Designing an antibody against a fructose phosphotransferase

The target is protein-N(pi)-phosphohistidine--D-fructose phosphotransferase: MNIVGVTACTVGIAHTYIAQKKIETAAKKAGHNVKIETQGTIGIENPLTADEIAAADIVLLAADVKVTGEERFAGKKVVKVATETAVKSPNKLIEKLSEIVNS

The starting antibody Fv has a heavy chain (HC) and a light chain (LC), each numbered sequentially: VH: QVQLVQSGAEVKKPGASVKVSCKASGYTFTNYDIEWVRQAPRQGLEWMGEINPNNGITRLNQKFKDRVTMTRDTSTSTVYMELSSLRSEDTAVYYCARLSKELALDYWGQGTLVTVSS VL: DIVMTQTPLSLSVTPGQPASISCRSSQSLDKNGGAIFLYWYLHKPGQPPQLLIYEVSNRASGVPDRFSGSGSGTDFTLKISRVEAEDVGVYYCMQVDWDPITFGGGTKVEIK

Computed backbone of the complex, before any changes:
Amino acid sequence: MNIVGVTACTVGIAHTYIAQKKIETAAKKAGHNVKIETQGTIGIENPLTADEIAAADIVLLAADVKVTGEERFAGKKVVKVATETAVKSPNKLIEKLSEIVNS
Amino acid sequence: QVQLVQSGAEVKKPGASVKVSCKASGYTFTNYDIEWVRQAPRQGLEWMGEINPNNGITRLNQKFKDRVTMTRDTSTSTVYMELSSLRSEDTAVYYCARLSKELALDYWGQGTLVTVSS
Amino acid sequence: DIVMTQTPLSLSVTPGQPASISCRSSQSLDKNGGAIFLYWYLHKPGQPPQLLIYEVSNRASGVPDRFSGSGSGTDFTLKISRVEAEDVGVYYCMQVDWDPITFGGGTKVEIK
Repeated sequence: MNIVGVTACTVGIAHTYIAQKKIETAAKKAGHNVKIETQGTIGIENPLTADEIAAADIVLLAADVKVTGEERFAGKKVVKVATETAVKSPNKLIEKLSEIVNS
Repeated sequence: QVQLVQSGAEVKKPGASVKVSCKASGYTFTNYDIEWVRQAPRQGLEWMGEINPNNGITRLNQKFKDRVTMTRDTSTSTVYMELSSLRSEDTAVYYCARLSKELALDYWGQGTLVTVSS
Repeated sequence: DIVMTQTPLSLSVTPGQPASISCRSSQSLDKNGGAIFLYWYLHKPGQPPQLLIYEVSNRASGVPDRFSGSGSGTDFTLKISRVEAEDVGVYYCMQVDWDPITFGGGTKVEIK
């Protein structure tokens, strides 16, 4: 499946990269396409394009703060979790996304 | 060139406090977390905590959370670590270090020796 | 807290010979899926620590290719293919996977 997502946190600048990398590694290991935008305290990096969002089967928001541009995901299946879930349980999180898409 | 320049060595008595400064240059100060790490004589490295200089939010090693305060001044590109209620076991070299996007401590300050003795 | 145990505590090496340093974590660092945030530093006398290896096996900028890192799970290794005089110091592993950040106890490398 095609996964797009956002990680967003205000604690440490690098914390959003930890979450991003955990999600991407787990999704690729499970055979999915994945792109994760980061919204840390220094701004938006690796931004999702409109075409990528349109092609996505599911949207993952791993965020401890409000996601900027959340309206971009209107009409998509959206799963919201805390960043800690993505860091501590990325394989289970990806399995849950697969279950939602296949239901 | 990235540099972290720390304040000079300090001698303190038990029960006092020490405040160590770390001035950053050569990069955008607010774009990288700063970590504090210490090394007691004949011992290894010990992480004390971090500060996000963009918003001032800290994440502290629970061992120190009651005695350590970390702050920053964005106008001078400087972070501070204050350790209170000093004990002889706090005698150490205190380092600041920058945390990279790869989560590495890629640039370190020169270290600040804090000696706690009666 | 994750305990990082390094072995040996010290090495005395003839110049040009290889060296190998082990770092063992008290829990698996790859249990949570994929990326492993394990790092190696060299602390030379009179200098601050310097980064050698990030994310298990990636050499930092300016680090010679005689340094290599490997490992997974709980077992990680730093190898120096040919030890040189400038490699003297204390080597530390560090993990960032789990809060708090923790370091190994260090391995002192000396030249015979």

All structures and binding changes here are computed predictions, unconfirmed by measurement.

HC K101 lies against target Y17 and forms a salt bridge with E45, while LC N32 rests on target K88. Do HC K101->R and LC N32->D affect binding? They seem to: predicted binding improves, and this becomes the working design. The arginine keeps both contacts and adds a hydrogen bond to Y17. The aspartate settles against target S89, P90 and N91, hydrogen bonding to the backbone of N91 and K92. A carboxylate plausibly suits the exposed amides at this helix start, though either mutation could supply the gain.

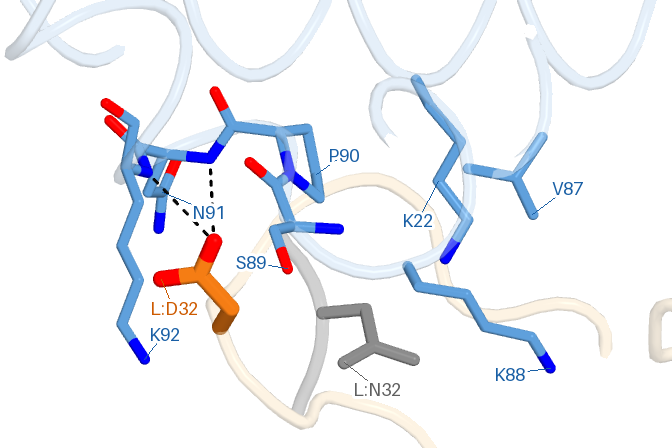
LC N32->D near target K88 to K92, with the old side chain gray, the new one orange and the target blue. Only one of the repeated predictions is pictured each time, with dashes for its possible hydrogen bonds; the text counts only contacts that most of the models share.

HC N54 touches target T41, and LC D32 now holds that helix start. Does combining HC N54->D with LC D32->N enhance affinity? No, predicted affinity is diminished. The T41 contact survives, but the asparagine loses target P90 and K92, which may account for the drop.

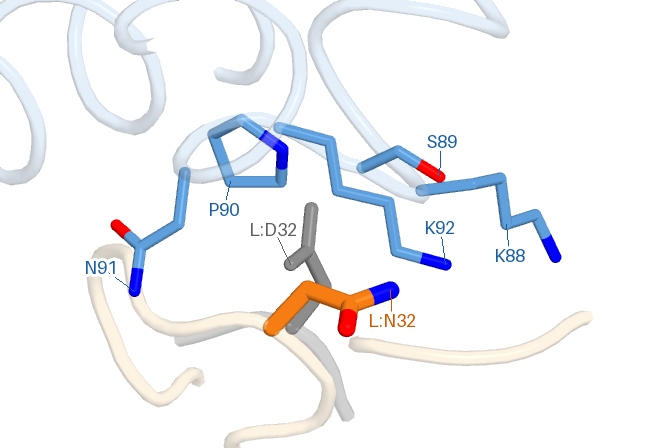
LC D32->N beside target K88 to K92.

LC G33 grazes target N91, and the LC A35 backbone bonds to target K22. With LC G33->H and A35->Y, does the antibody hold on as well? Yes, about as well in the model, so neither is kept. The histidine only brushes the target, and the tyrosine hydrogen bonds to target K21. HC L99 loses target A14, perhaps offsetting that new bond.

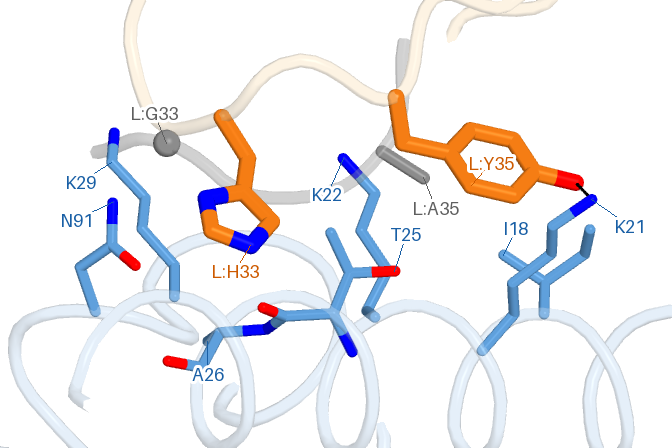
LC G33->H and A35->Y near target K21, K22, K29 and N91.

HC N55 skims target T10 and T41, while LC D32 bonds to target N91 and K92. Do HC N55->V and LC D32->R damage the interface? Yes, predicted binding suffers greatly, and no reliable bound arrangement emerges. Arginine may be repelled by target K88 and K92, although the valine could also contribute.

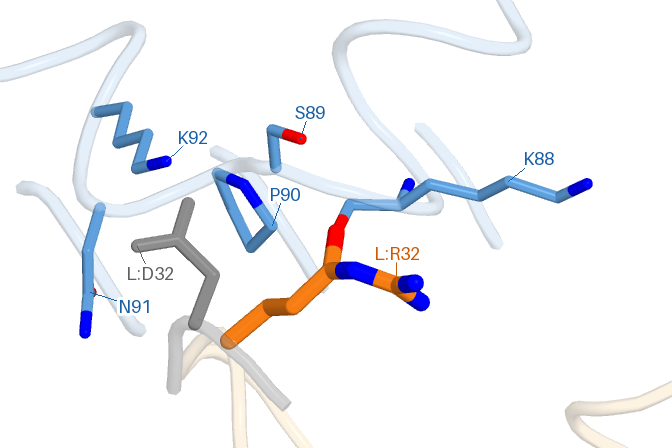
LC D32->R with target K88 to K92.

HC N52 touches target I13 and hydrogen bonds to T41, while LC D97 hardly reaches target K88. Do HC N52->D and LC D97->F undermine the working design? Yes, severely in the prediction, which cannot place the antibody with confidence. Burying a charge beside I13 could be costly, as could removing an acid near the target's lysines.

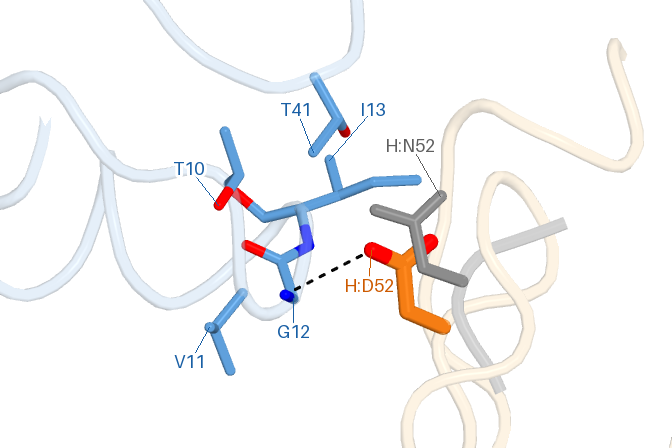
HC N52->D with target T10 to I13 and T41.

LC W98 leans on target K88. Does LC W98->Y affect binding? It doesn't appear to in the model, and tryptophan stays. The tyrosine makes no lasting contact, suggesting that this touch on K88 contributes little.

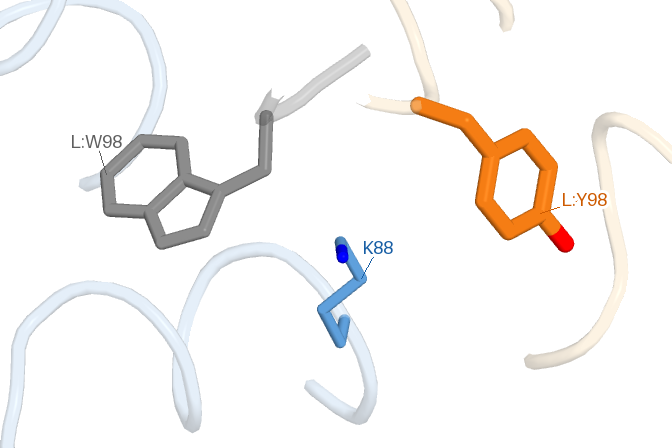
LC W98->Y near target K88, with the old binder laid onto the new pose.

LC G33 only brushes target N91. Does LC G33->M enhance affinity? No, predicted affinity is comparable, and glycine stays. Methionine just grazes target T25 and N91, probably burying too little surface to matter.

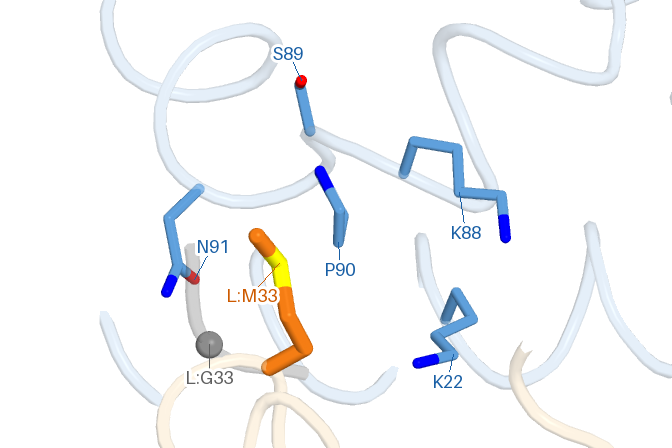
LC G33->M with target K22 and K88 to N91.

HC D33 nestles against target G12 and I13 and bonds to the backbone of I13 and A14. LC F37 covers target I18, K21 and K22. With HC D33->R and LC F37->N, does the antibody hold on as well? No, it is predicted to hold far less well, with no dependable pose. Arginine probably cannot replace an acid that accepts backbone hydrogen bonds, and asparagine offers less nonpolar surface than phenylalanine.

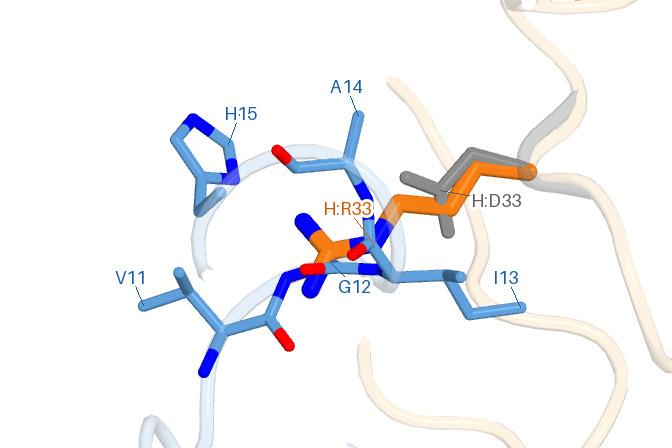
HC D33->R near target V11 to H15, with the variant laid onto the earlier pose.

LC D32 still lies along target S89 to K92. Does LC D32->P alone damage the interface? Yes, predicted binding suffers. Proline scarcely reaches target N91, and a new bond from HC N52 to the target T10 backbone does not compensate. This isolates the aspartate's value, which likely comes from hydrogen bonds that proline cannot make.

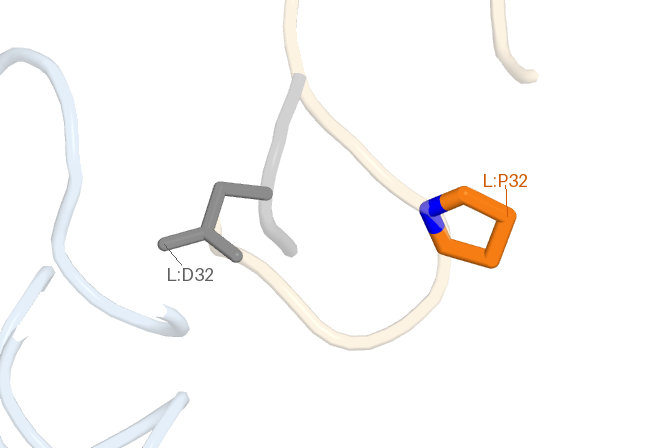
LC D32->P, with the old binder laid onto the new pose.

LC D97 sits at the edge of target K88, while LC D32 has its backbone bonds. Do LC D32->Y and D97->E undermine the working design? Yes, computed binding weakens. The glutamate forms a salt bridge with target K22, and HC N54 gains a bond to the target T41 backbone, but the tyrosine touches only K88. Losing the LC D32 bonds apparently outweighs the additions.

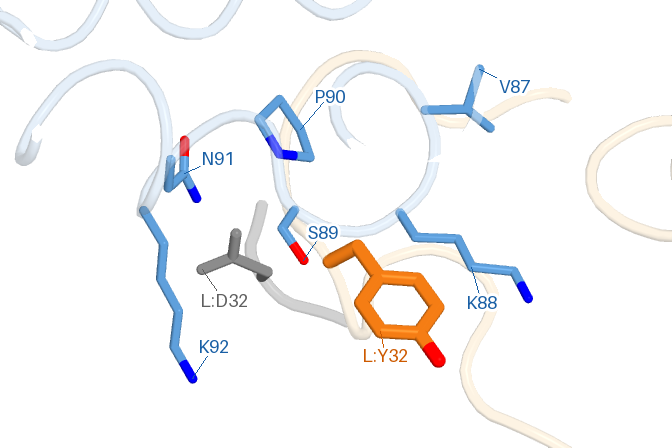
LC D32->Y beside target V87 to K92.

HC R101 engages target Y17 and E45, and LC W98 rests on target K88. Do HC R101->G and LC W98->R affect binding? They seem to: predicted binding weakens sharply, leaving the pose uncertain. Glycine has no side chain for the salt bridge, and the new arginine may repel K88.

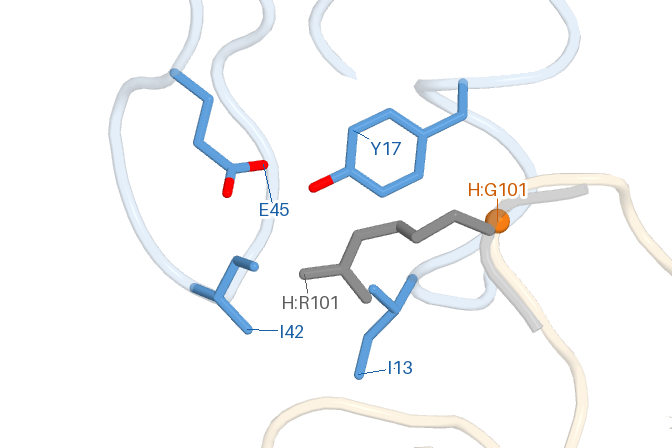
HC R101->G near target Y17 and E45, with the variant laid onto the earlier pose.

The working design still carries only the first round's mutations. LC A35 offers its backbone to target K22, and LC F37 spans target I18, K21 and K22. Do LC A35->M and F37->L enhance affinity? Yes, predicted affinity is enhanced, and both are kept. Methionine retains the backbone bond and lies against both lysines, while leucine covers I18. Elsewhere, HC N52 gains a bond to the target T10 backbone, and LC W98 leaves target K88. The two flexible side chains may fit this helix better as a pair, since lysine stems offer nonpolar surface.

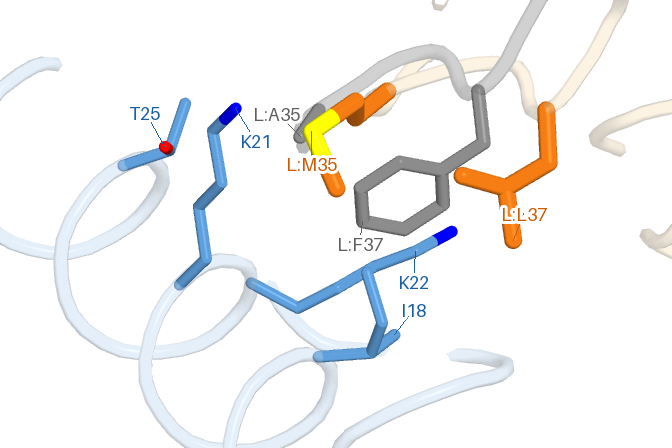
LC A35->M and F37->L with target I18, K21, K22 and T25.

HC N54 touches target T41, and LC M35 covers target K21 and K22. With HC N54->E and LC M35->A, does the antibody hold on as well? No, its modelled hold is much weaker. Glutamate still touches T41, but alanine keeps only the backbone bond. Lost packing is a likely cause, though an acid at HC 54 may also hurt.

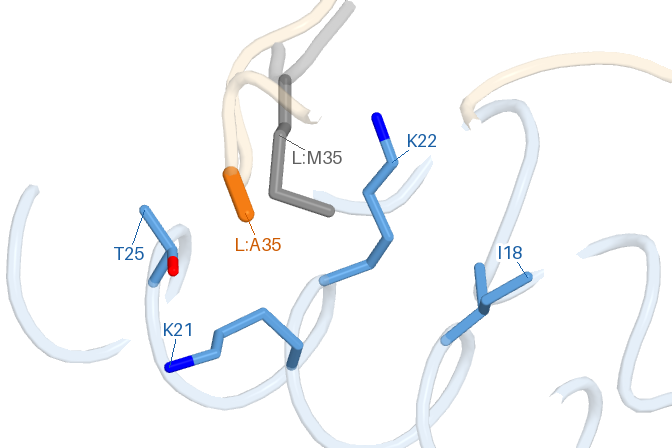
LC M35->A with target I18, K21, K22 and T25.

HC L103 sits against target A14 and I18. Does HC L103->Y damage the interface? No, it is predicted to benefit binding, and it joins the working design. Tyrosine touches the same residues, perhaps filling the space more fully. The LC G33 backbone also gains a bond to target K29, and LC L37 reaches target K22.

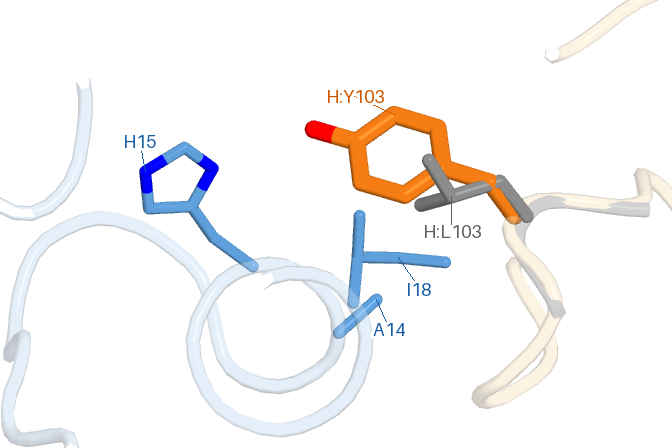
HC L103->Y beside target A14, H15 and I18.

HC E50 barely meets target V11 and G12. Does HC E50->H undermine the working design? No, predicted binding keeps pace, though the mutation is not adopted. Histidine bonds to the V11 backbone, and HC I57 gains contact with target T10. These additions leave the lack of improvement unexplained.

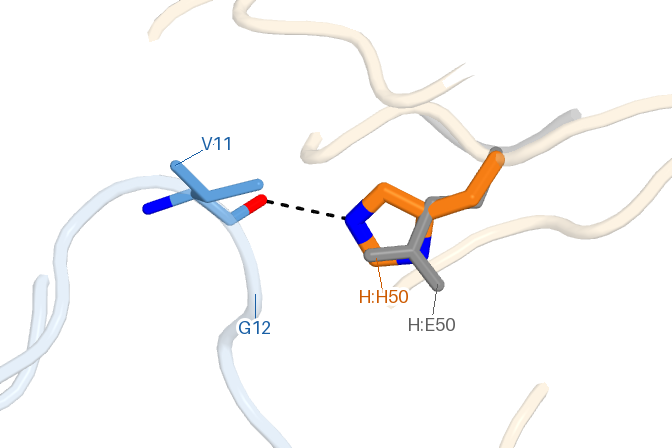
HC E50->H beside target V11 and G12.

HC R101 touches target Y17 and pairs with E45, while HC Y103 covers target A14 and I18. Do HC R101->K and Y103->L affect binding? They seem to: predicted binding weakens greatly. Both positions keep their partners, and LC M35 even gains target I18, so the contacts do not explain the loss. The broad, flat groups of arginine and tyrosine may simply fit better.

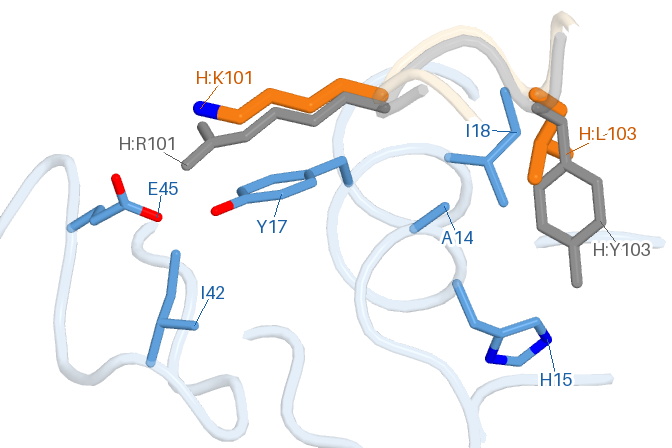
HC R101->K and Y103->L with target A14, Y17, I18 and E45.

The best design carries HC K101->R and L103->Y with LC N32->D, A35->M and F37->L. Its interface is confidently modelled, and it is predicted to bind far better than the start.

Its sequence is: VH: QVQLVQSGAEVKKPGASVKVSCKASGYTFTNYDIEWVRQAPRQGLEWMGEINPNNGITRLNQKFKDRVTMTRDTSTSTVYMELSSLRSEDTAVYYCARLSREYALDYWGQGTLVTVSS VL: DIVMTQTPLSLSVTPGQPASISCRSSQSLDKDGGMILLYWYLHKPGQPPQLLIYEVSNRASGVPDRFSGSGSGTDFTLKISRVEAEDVGVYYCMQVDWDPITFGGGTKVEIK

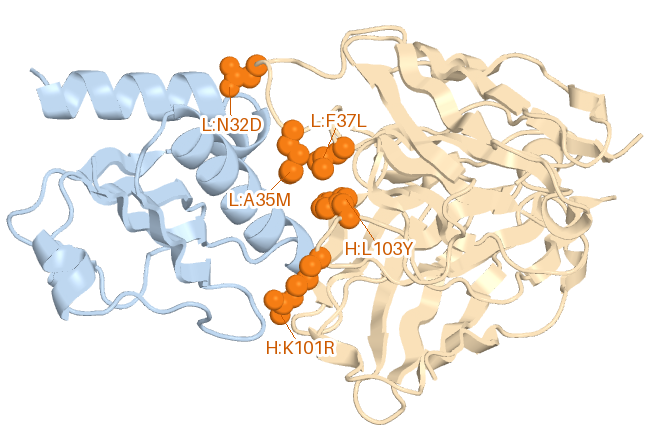
The final complex, with the target pale blue, the binder pale orange and the changed side chains as orange spheres.

The predictions favor aspartates at LC 32 and HC 33, where the target exposes backbone at helix starts, with HC N52 retained beside target T41. They favor tyrosine at HC 103 over target A14 and I18, arginine at HC 101 by target Y17 and E45, and the nonpolar pair LC M35 and L37 along target I18, K21 and K22. The acids LC E55 and D97 pair with those two lysines. LC 33, LC 98 and HC 50 tolerate some change without predicted gain.

The predictions argue against replacing LC D32 and, on the evidence of paired mutations only, against adding arginine near target K88 or at HC 33, putting acids at HC 52 or 54, shrinking HC 101 or LC 35, or making LC 37 polar.